# Nanobody substitutions at the PrgN interface

## The starting design and its site

The starting design was a 119-residue nanobody modeled against the bacterial replication control protein PrgN. All structures and binding changes described here were predicted by computation, not observed in experiments.

Target sequence: MTTNKYVYPHPINLYIISYLDMPVDQFCALYGFIQSTVATWVSRDRKVETLPASFIYALSLASSRDMSFVYEKLLDYQETYLKELEQGQKIKKEIE

Starting nanobody: QVQLVESGGGLVQAGGSLRLSCGASGTTSSIVFRGWYRQASGKQRELVASIDRKGKPDYADSVKGRFTISRDNAKNTVYLQMNSLKPEDTAVYYCKAVSLTAEPIPLYWGQGTQVTVSS

The predicted pose of the binder on its target:
Amino acid sequence: MTTNKYVYPHPINLYIISYLDMPVDQFCALYGFIQSTVATWVSRDRKVETLPASFIYALSLASSRDMSFVYEKLLDYQETYLKELEQGQKIKKEIE
Amino acid sequence: QVQLVESGGGLVQAGGSLRLSCGASGTTSSIVFRGWYRQASGKQRELVASIDRKGKPDYADSVKGRFTISRDNAKNTVYLQMNSLKPEDTAVYYCKAVSLTAEPIPLYWGQGTQVTVSS
């Protein structure tokens, strides 16, 4: 891979980094997800609302939290990330 | 860049209390997660308590009712008040922060502080 991309944090990565102490590929292997499929969700900014329930359930098992906790945290991260991205884009645009 | 400094660990009798502190310096406005993990000898590191950007706390079942996480935004510091300590709480306690502004997503860990609970 030779691309010089700026990769934005996705709620999935934020949750796994925050509440789990394991790499994303290890999580995928343990819970039966194809790592490249999950990476595509991340790179294409797949919305939390469209994630498979089975993925939310796996996060809940891995973190020992209810599915509702996981889903609400993912939504919170999505909201916070989008707000930070919009503020950063506005600031960069005005400097130009 | 965020730097985390833990303090407050030590030796305490079962039933006693300790308060851990985790001070943060650097660019802290983008932190969306602050939490405490612990690692007992020979065991996997586990999340004990966390506080999100909105100030909502969360606890592992093993510490609910005994531990309280709080923050002081003016000091960029997170506290873990540990009451009714048990020998099984003996571990190295690490503070952790997660930030939105870095790429790839950075892991900010403290160096750890030992908590030892004697029977």
């Amino acid at each position: 891979m030779t691309t010089n991309k700026y990769v934005y944090p996705h709620p999935i990565n934020l949750y796994i980094i925050s509440y789990l102490d394991m790499p994303v590929d290890q999580f995928c292997a343990l819970y039966g997800f194809i790592q490249s499929t999950v990476a595509t969700w991340v790179s294409r900014d797949r919305k939390v609302e469209t994630l498979p329930a089975s993925f939310i359930y796996a996060l809940s098992l891995a973190s020992s939290r209810d599915m509702s906790f996981v889903y609400e945290k993912l939504l919170d991260y999505q909201e916070t990330y989008l707000k930070e991205l919009e503020q950063g884009q506005k600031i960069k645009k005005e400097i130009e | 860049q965020v730097q985390l400094v833990e303090s407050g660990g030590g030796l305490v009798q079962a039933g006693g209390s300790l308060r851990l502190s985790c001070g943060a310096s650097g660019t802290t406005s983008s932190i969306v997660f602050r939490g405490w993990y612990r690692q007992a000898s020979g065991k996997q590191r586990e999340l004990v308590a966390s506080i999100d950007r909105k100030g909502k706390p969360d606890y592992a079942d093993s510490v609910k009712g005994r531990f309280t996480i709080s923050r002081d935004n003016a000091k960029n510091t997170v506290y873990l008040q540990m009451n009714s300590l048990k020998p099984e709480d003996t571990a190295v306690y690490y503070c952790k922060a997660v930030s939105l502004t870095a790429e790839p997503i950075p892991l900010y860990w403290g160096q750890g502080t030992q908590v030892t609970v004697s029977s």

Numbering is sequential along each chain rather than following an antibody scheme.

The nanobody sat on a largely helical surface. Its CDR3 residues V98, L100, I105 and L107 covered a patch around target P9, L14 and I17, while binder F33 in CDR1 lay against target S18 and Y19. In CDR2, D52, K54 and D58 formed salt bridges with target K73, D76 and R65, respectively. Framework residues Y37, R45 and L47 met the target at S18, Y19 and D21.

Each mutant was compared with the baseline, meaning the best design up to that point. All substitutions were on the binder.

## CDR2 and the central helix

Mutant S50F/Y59T had far lower predicted affinity than the baseline. Binder S50 had only grazed target Y19, as Y59 had target R65. The mutant could not be placed reliably, so crowding by the larger phenylalanine was only a possible explanation.

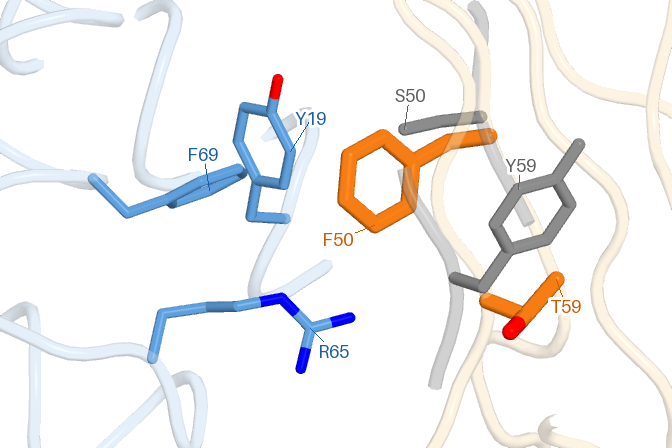
S50F/Y59T near target Y19, R65 and F69, with old side chains in gray, new ones in orange and target residues in blue. In every panel, a dashed line is a polar contact in that particular model; the text goes by what most predictions agree on, which may be fewer bonds.

Modeling suggested that K54R/D58A/V98P loosened binding greatly, leaving no dependable pose. Arginine kept the charge that had paired with target D76, but alanine removed the one that had paired with target R65. Proline may also have distorted CDR3 where V98 had rested on target I17 and S18.

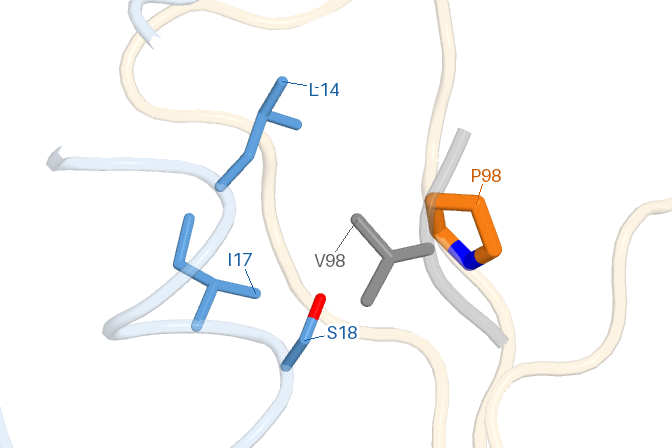
V98P laid onto the baseline pose, beside target L14, I17 and S18.

The predicted consequence of F33Q/S50N/K96M was much weaker binding. Binder F33 had covered target S18 and Y19, S50 had brushed Y19, and K96 had hydrogen-bonded to the backbone of target I17. The new contacts were uncertain, but losing the aromatic ring or the lysine's amine could have been costly.

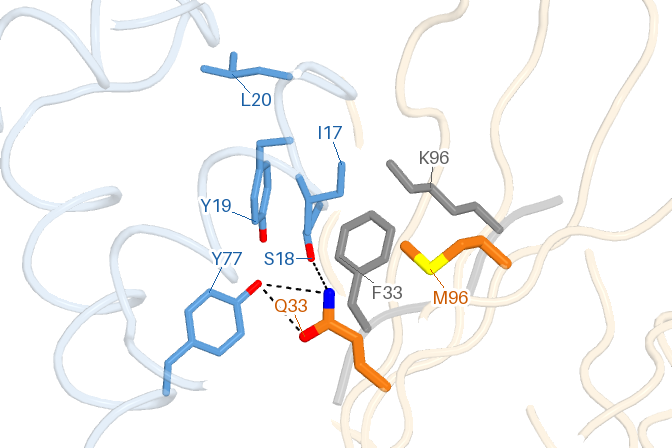
F33Q and K96M with target I17, S18, Y19, L20 and Y77.

## CDR1 and the middle of CDR3

With S30N/F33I/E103S, computed affinity fell far below the baseline, and no clear binding mode emerged. Binder S30 had lacked a steady partner, while E103 had leaned on target Y6. Isoleucine may have fitted target S18 and Y19 less well than the flat ring of F33, although that substitution was not isolated.

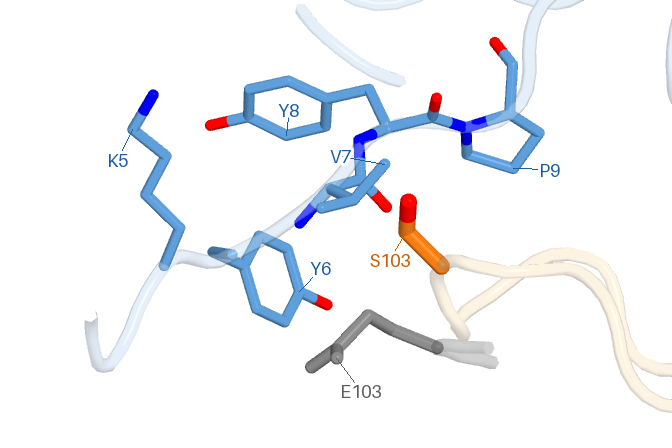
E103S superimposed on the baseline pose, with target K5, Y6, V7, Y8 and P9.

The modeled complex suggested that Y59F/E103R left binding about the same, and the baseline was retained. Binder residue 59 still skimmed target R65 without its hydroxyl, and residue 103 shifted from target Y6 to P9. Tolerance of the charge reversal implied that the acid at 103 mattered little.

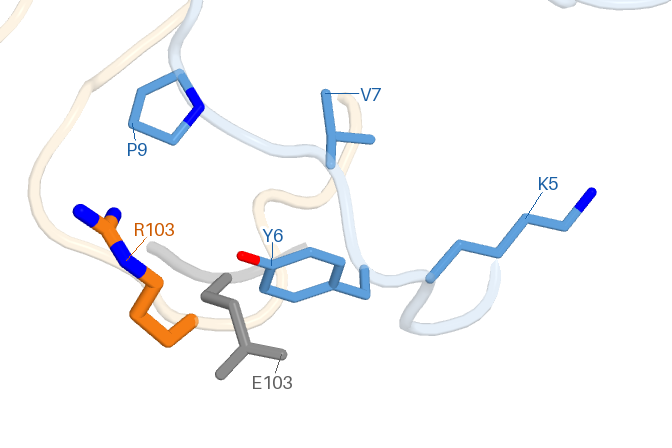
E103R beside target K5, Y6, V7 and P9.

F33W/T101H was predicted to strengthen binding and became the baseline. Binder W33 kept the packing on target S18 and Y19 and added a hydrogen bond to Y19, which a phenylalanine side chain cannot make. Residue 101 had no steady contact before or after, and binder L100 lost target Y81. Tryptophan was therefore the likelier contributor, though it was not tested alone.

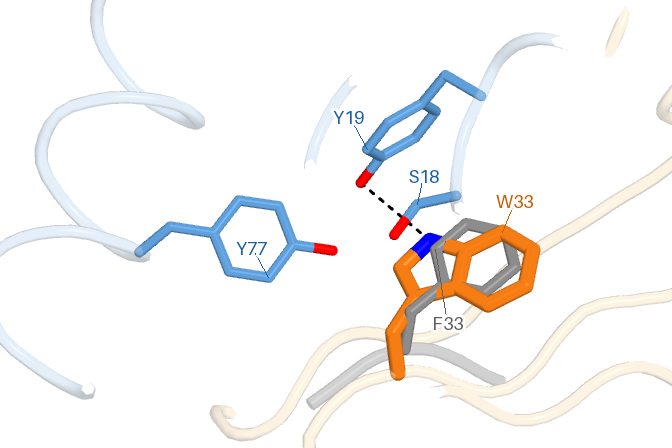
F33W with target S18, Y19 and Y77.

## The hydrophobic patch and the charged rim

Mutant D58L/P104A/I105V showed a large drop in predicted affinity and had no trustworthy pose. Leucine could not reproduce the salt bridge from binder D58 to target R65. The other substitutions trimmed P104, which had rested on target Y6, and I105, which had covered target V7, P9, L14 and I17. Lost charge pairing or thinner packing were both plausible causes.

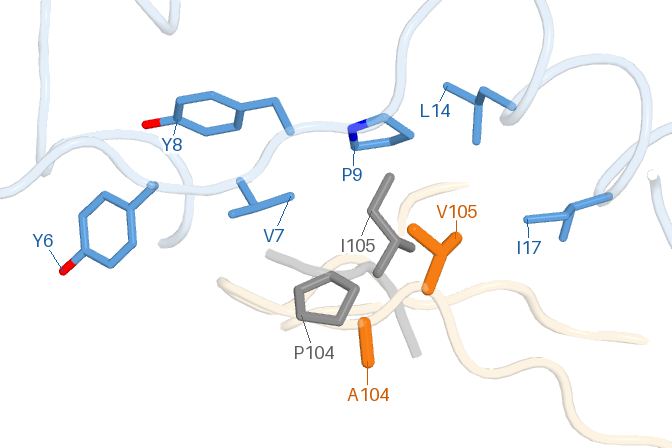
I105V and P104A with target Y6, V7, Y8, P9, L14 and I17.

Modeling indicated much looser binding for W33I/E103S/L107K, whose placement remained unresolved. Isoleucine lacked the ring and hydrogen-bond donor that had served target Y19, and serine shortened a side chain lying on target P9. Lysine introduced a charge where binder L107 had met the nonpolar target I17, probably a poor match.

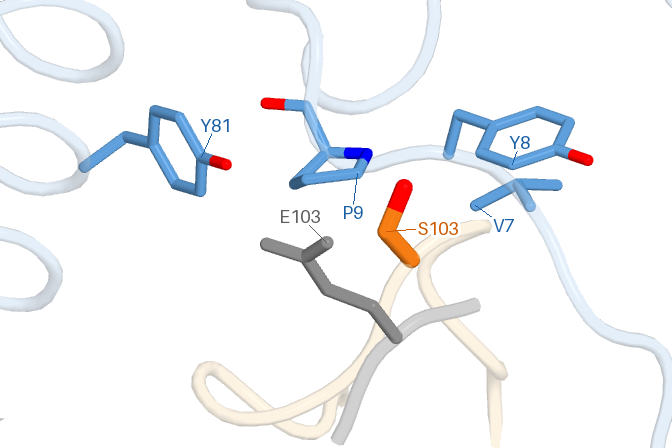
E103S laid onto the baseline pose, near target V7, Y8, P9 and Y81.

The computed result of W33I/D58I/V98Q was severely weakened binding, with no reliable arrangement on the target. The substitutions removed the side chains bonded to target Y19 and R65 and put a polar amide in place of the valine against target I17 and S18. Any of these could have contributed.

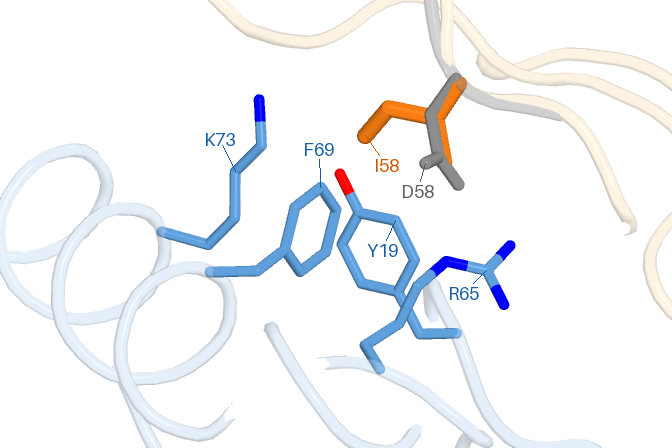
D58I overlaid on the baseline pose, with target Y19, R65, F69 and K73.

For D52G/K96R, predicted affinity decreased sharply and the pose was uncertain. Glycine removed the salt bridge to target K73, along with a possible repulsion from target D76. Arginine kept the positive charge of binder K96, but its broader tip may have fitted poorly against the backbone of target I17.

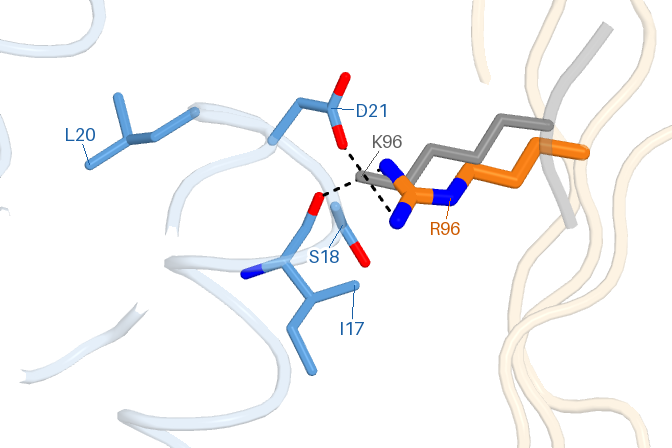
K96R near target I17, S18, L20 and D21.

The model suggested that D52N/V98D greatly loosened binding, and it offered no convincing complex. Asparagine, like glycine before it, lacked the charge to pair with target K73. Aspartate at 98 would have faced target I17, where shielding a carboxylate from water was likely to be unfavorable.

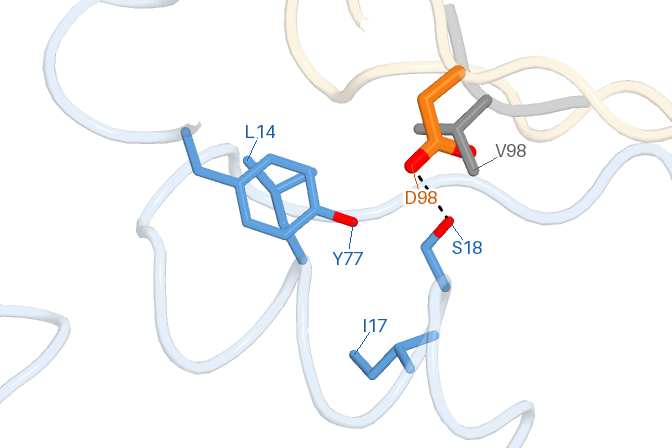
V98D with target L14, I17, S18 and Y77.

## CDR3 along the N-terminal strand

The predicted consequence of S50Y/I105V was far weaker binding. Binder Y50 packed against target Y19 and F69, while binder D58 lost its contact with F69. V105 kept the backbone hydrogen bond to target V7 but no longer reached target I17. Displacement by the tyrosine would fit the earlier result with phenylalanine at 50, though the smaller valine could also have been responsible.

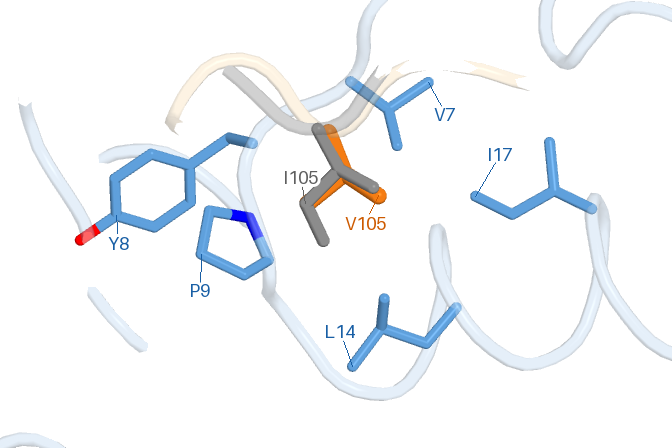
I105V beside target V7, Y8, P9, L14 and I17.

Mutant D58P/Y59L/I105Y had much lower computed affinity than the baseline and could not be positioned with confidence. Proline removed the acid paired with target R65, a residue that binder Y59 had only brushed. Tyrosine may have been too bulky for the space binder I105 had filled among target V7, P9, L14 and I17.

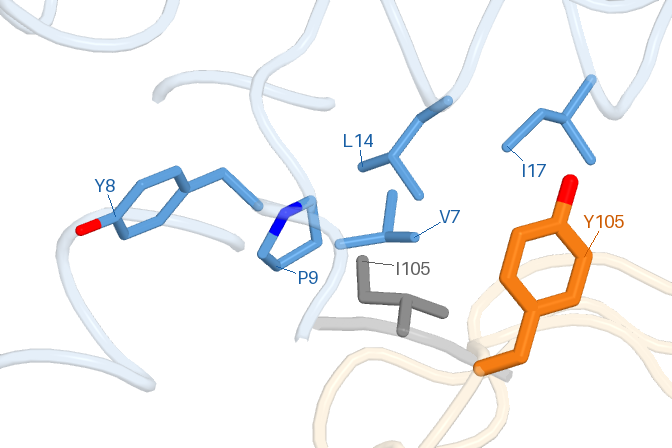
I105Y with target V7, Y8, P9, L14 and I17.

The modeled complex suggested that H101T/P104V/P106R tightened binding, and this mutant became the baseline. The restored T101 lightly touched target P9, Y81 and E84. V104 kept the contact with target Y6, and R106 joined it there, whereas P106 had had no steady partner. Elsewhere, binder L100 regained target Y81, A102 reached target L85, and I105 reached target N13. Replacing the rigid prolines may have let the loop settle more closely, but no single substitution could be credited.

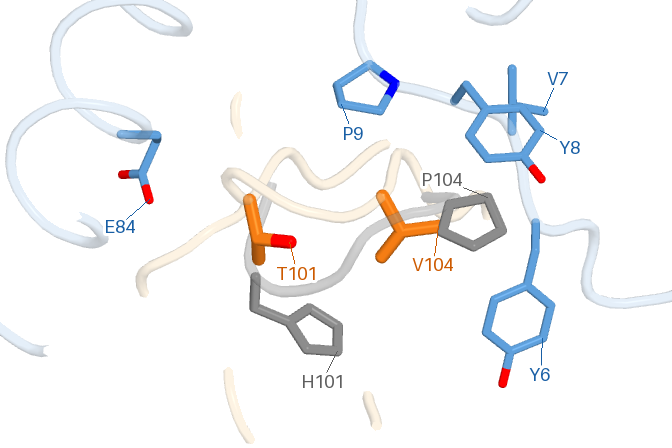
P104V and H101T with target Y6, V7, Y8, P9 and E84.

## The CDR2 and CDR3 flanks

R53F/D58E was predicted to weaken binding and was not kept. Binder R53 had hydrogen-bonded to target T80, whereas F53 lay against target D76 and Y77. E58 retained the salt bridge to target R65 but lost its packing there. Binder K54 and I105 gained packing on target D76 and Y8, respectively, while W33 lost its hydrogen bond to target Y19. The lost interactions apparently outweighed the new ones.

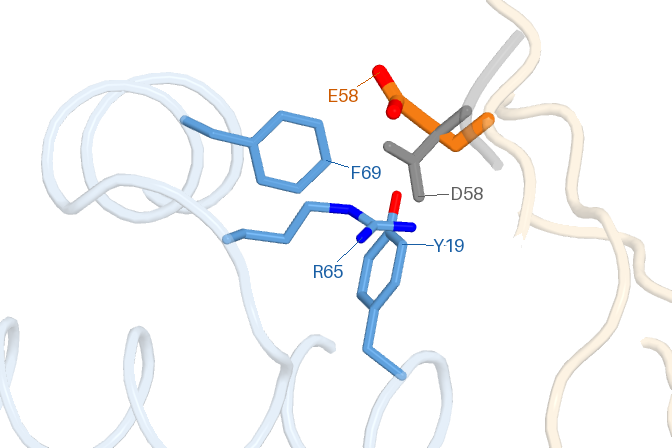
D58E near target Y19, R65 and F69.

With V104G/L107A, predicted affinity roughly matched the baseline, which stayed in place. The smaller residues retained only faint contact with target Y6 and I17, respectively. Binder L100 lost target L14 and A102 lost target L85, but I105 picked up target I17. That may have compensated in part, although the contacts did not fully explain the tolerance.

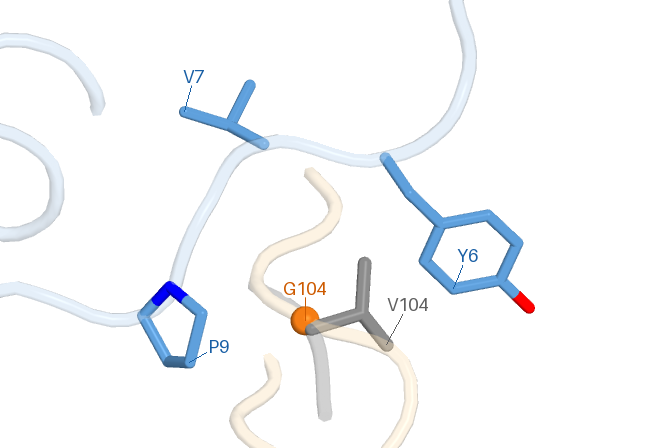
V104G beside target Y6, V7 and P9.

## The whole interface

The best design carried F33W/P104V/P106R relative to the start, with position 101 back at threonine. Its modeled interface was confident, and its predicted binding was far better than that of the starting nanobody.

Final sequence: QVQLVESGGGLVQAGGSLRLSCGASGTTSSIVWRGWYRQASGKQRELVASIDRKGKPDYADSVKGRFTISRDNAKNTVYLQMNSLKPEDTAVYYCKAVSLTAEVIRLYWGQGTQVTVSS

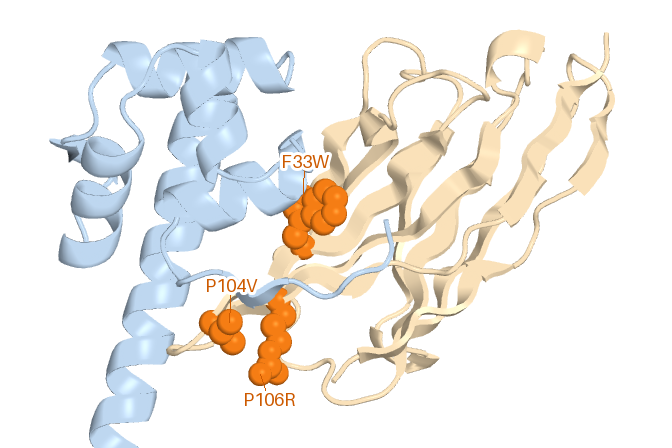
The final complex, with the target in pale blue, the binder in pale orange and side chains differing from the start as orange spheres.

The predictions favored an aromatic residue at binder position 33, preferably tryptophan, to cover target S18 and Y19 and hydrogen-bond to Y19. They also favored aliphatic side chains at 98, 100 and 105 over the patch around target P9, L14 and I17, with the backbone of I105 paired to target V7. Valine at 104 and arginine at 106, both against target Y6, belonged to the preferred loop. Binder positions 59, 103, 104 and 107 tolerated some variation.

Around this core, the favored designs kept binder R45, D52, K54 and D58 opposite target D21, K73, D76 and R65, respectively. The best design also had hydrogen bonds from binder K96 and Y37 to the target backbone and from R53 to target T80.

Because substitutions came in groups, the cautions remained inferences. The predictions argued against bulky rings at binder positions 50 and 105, a shortened side chain at 105, polar residues or proline at 98, replacement of K96, loss of the ring at 33, and removal of the acids at 52 and 58.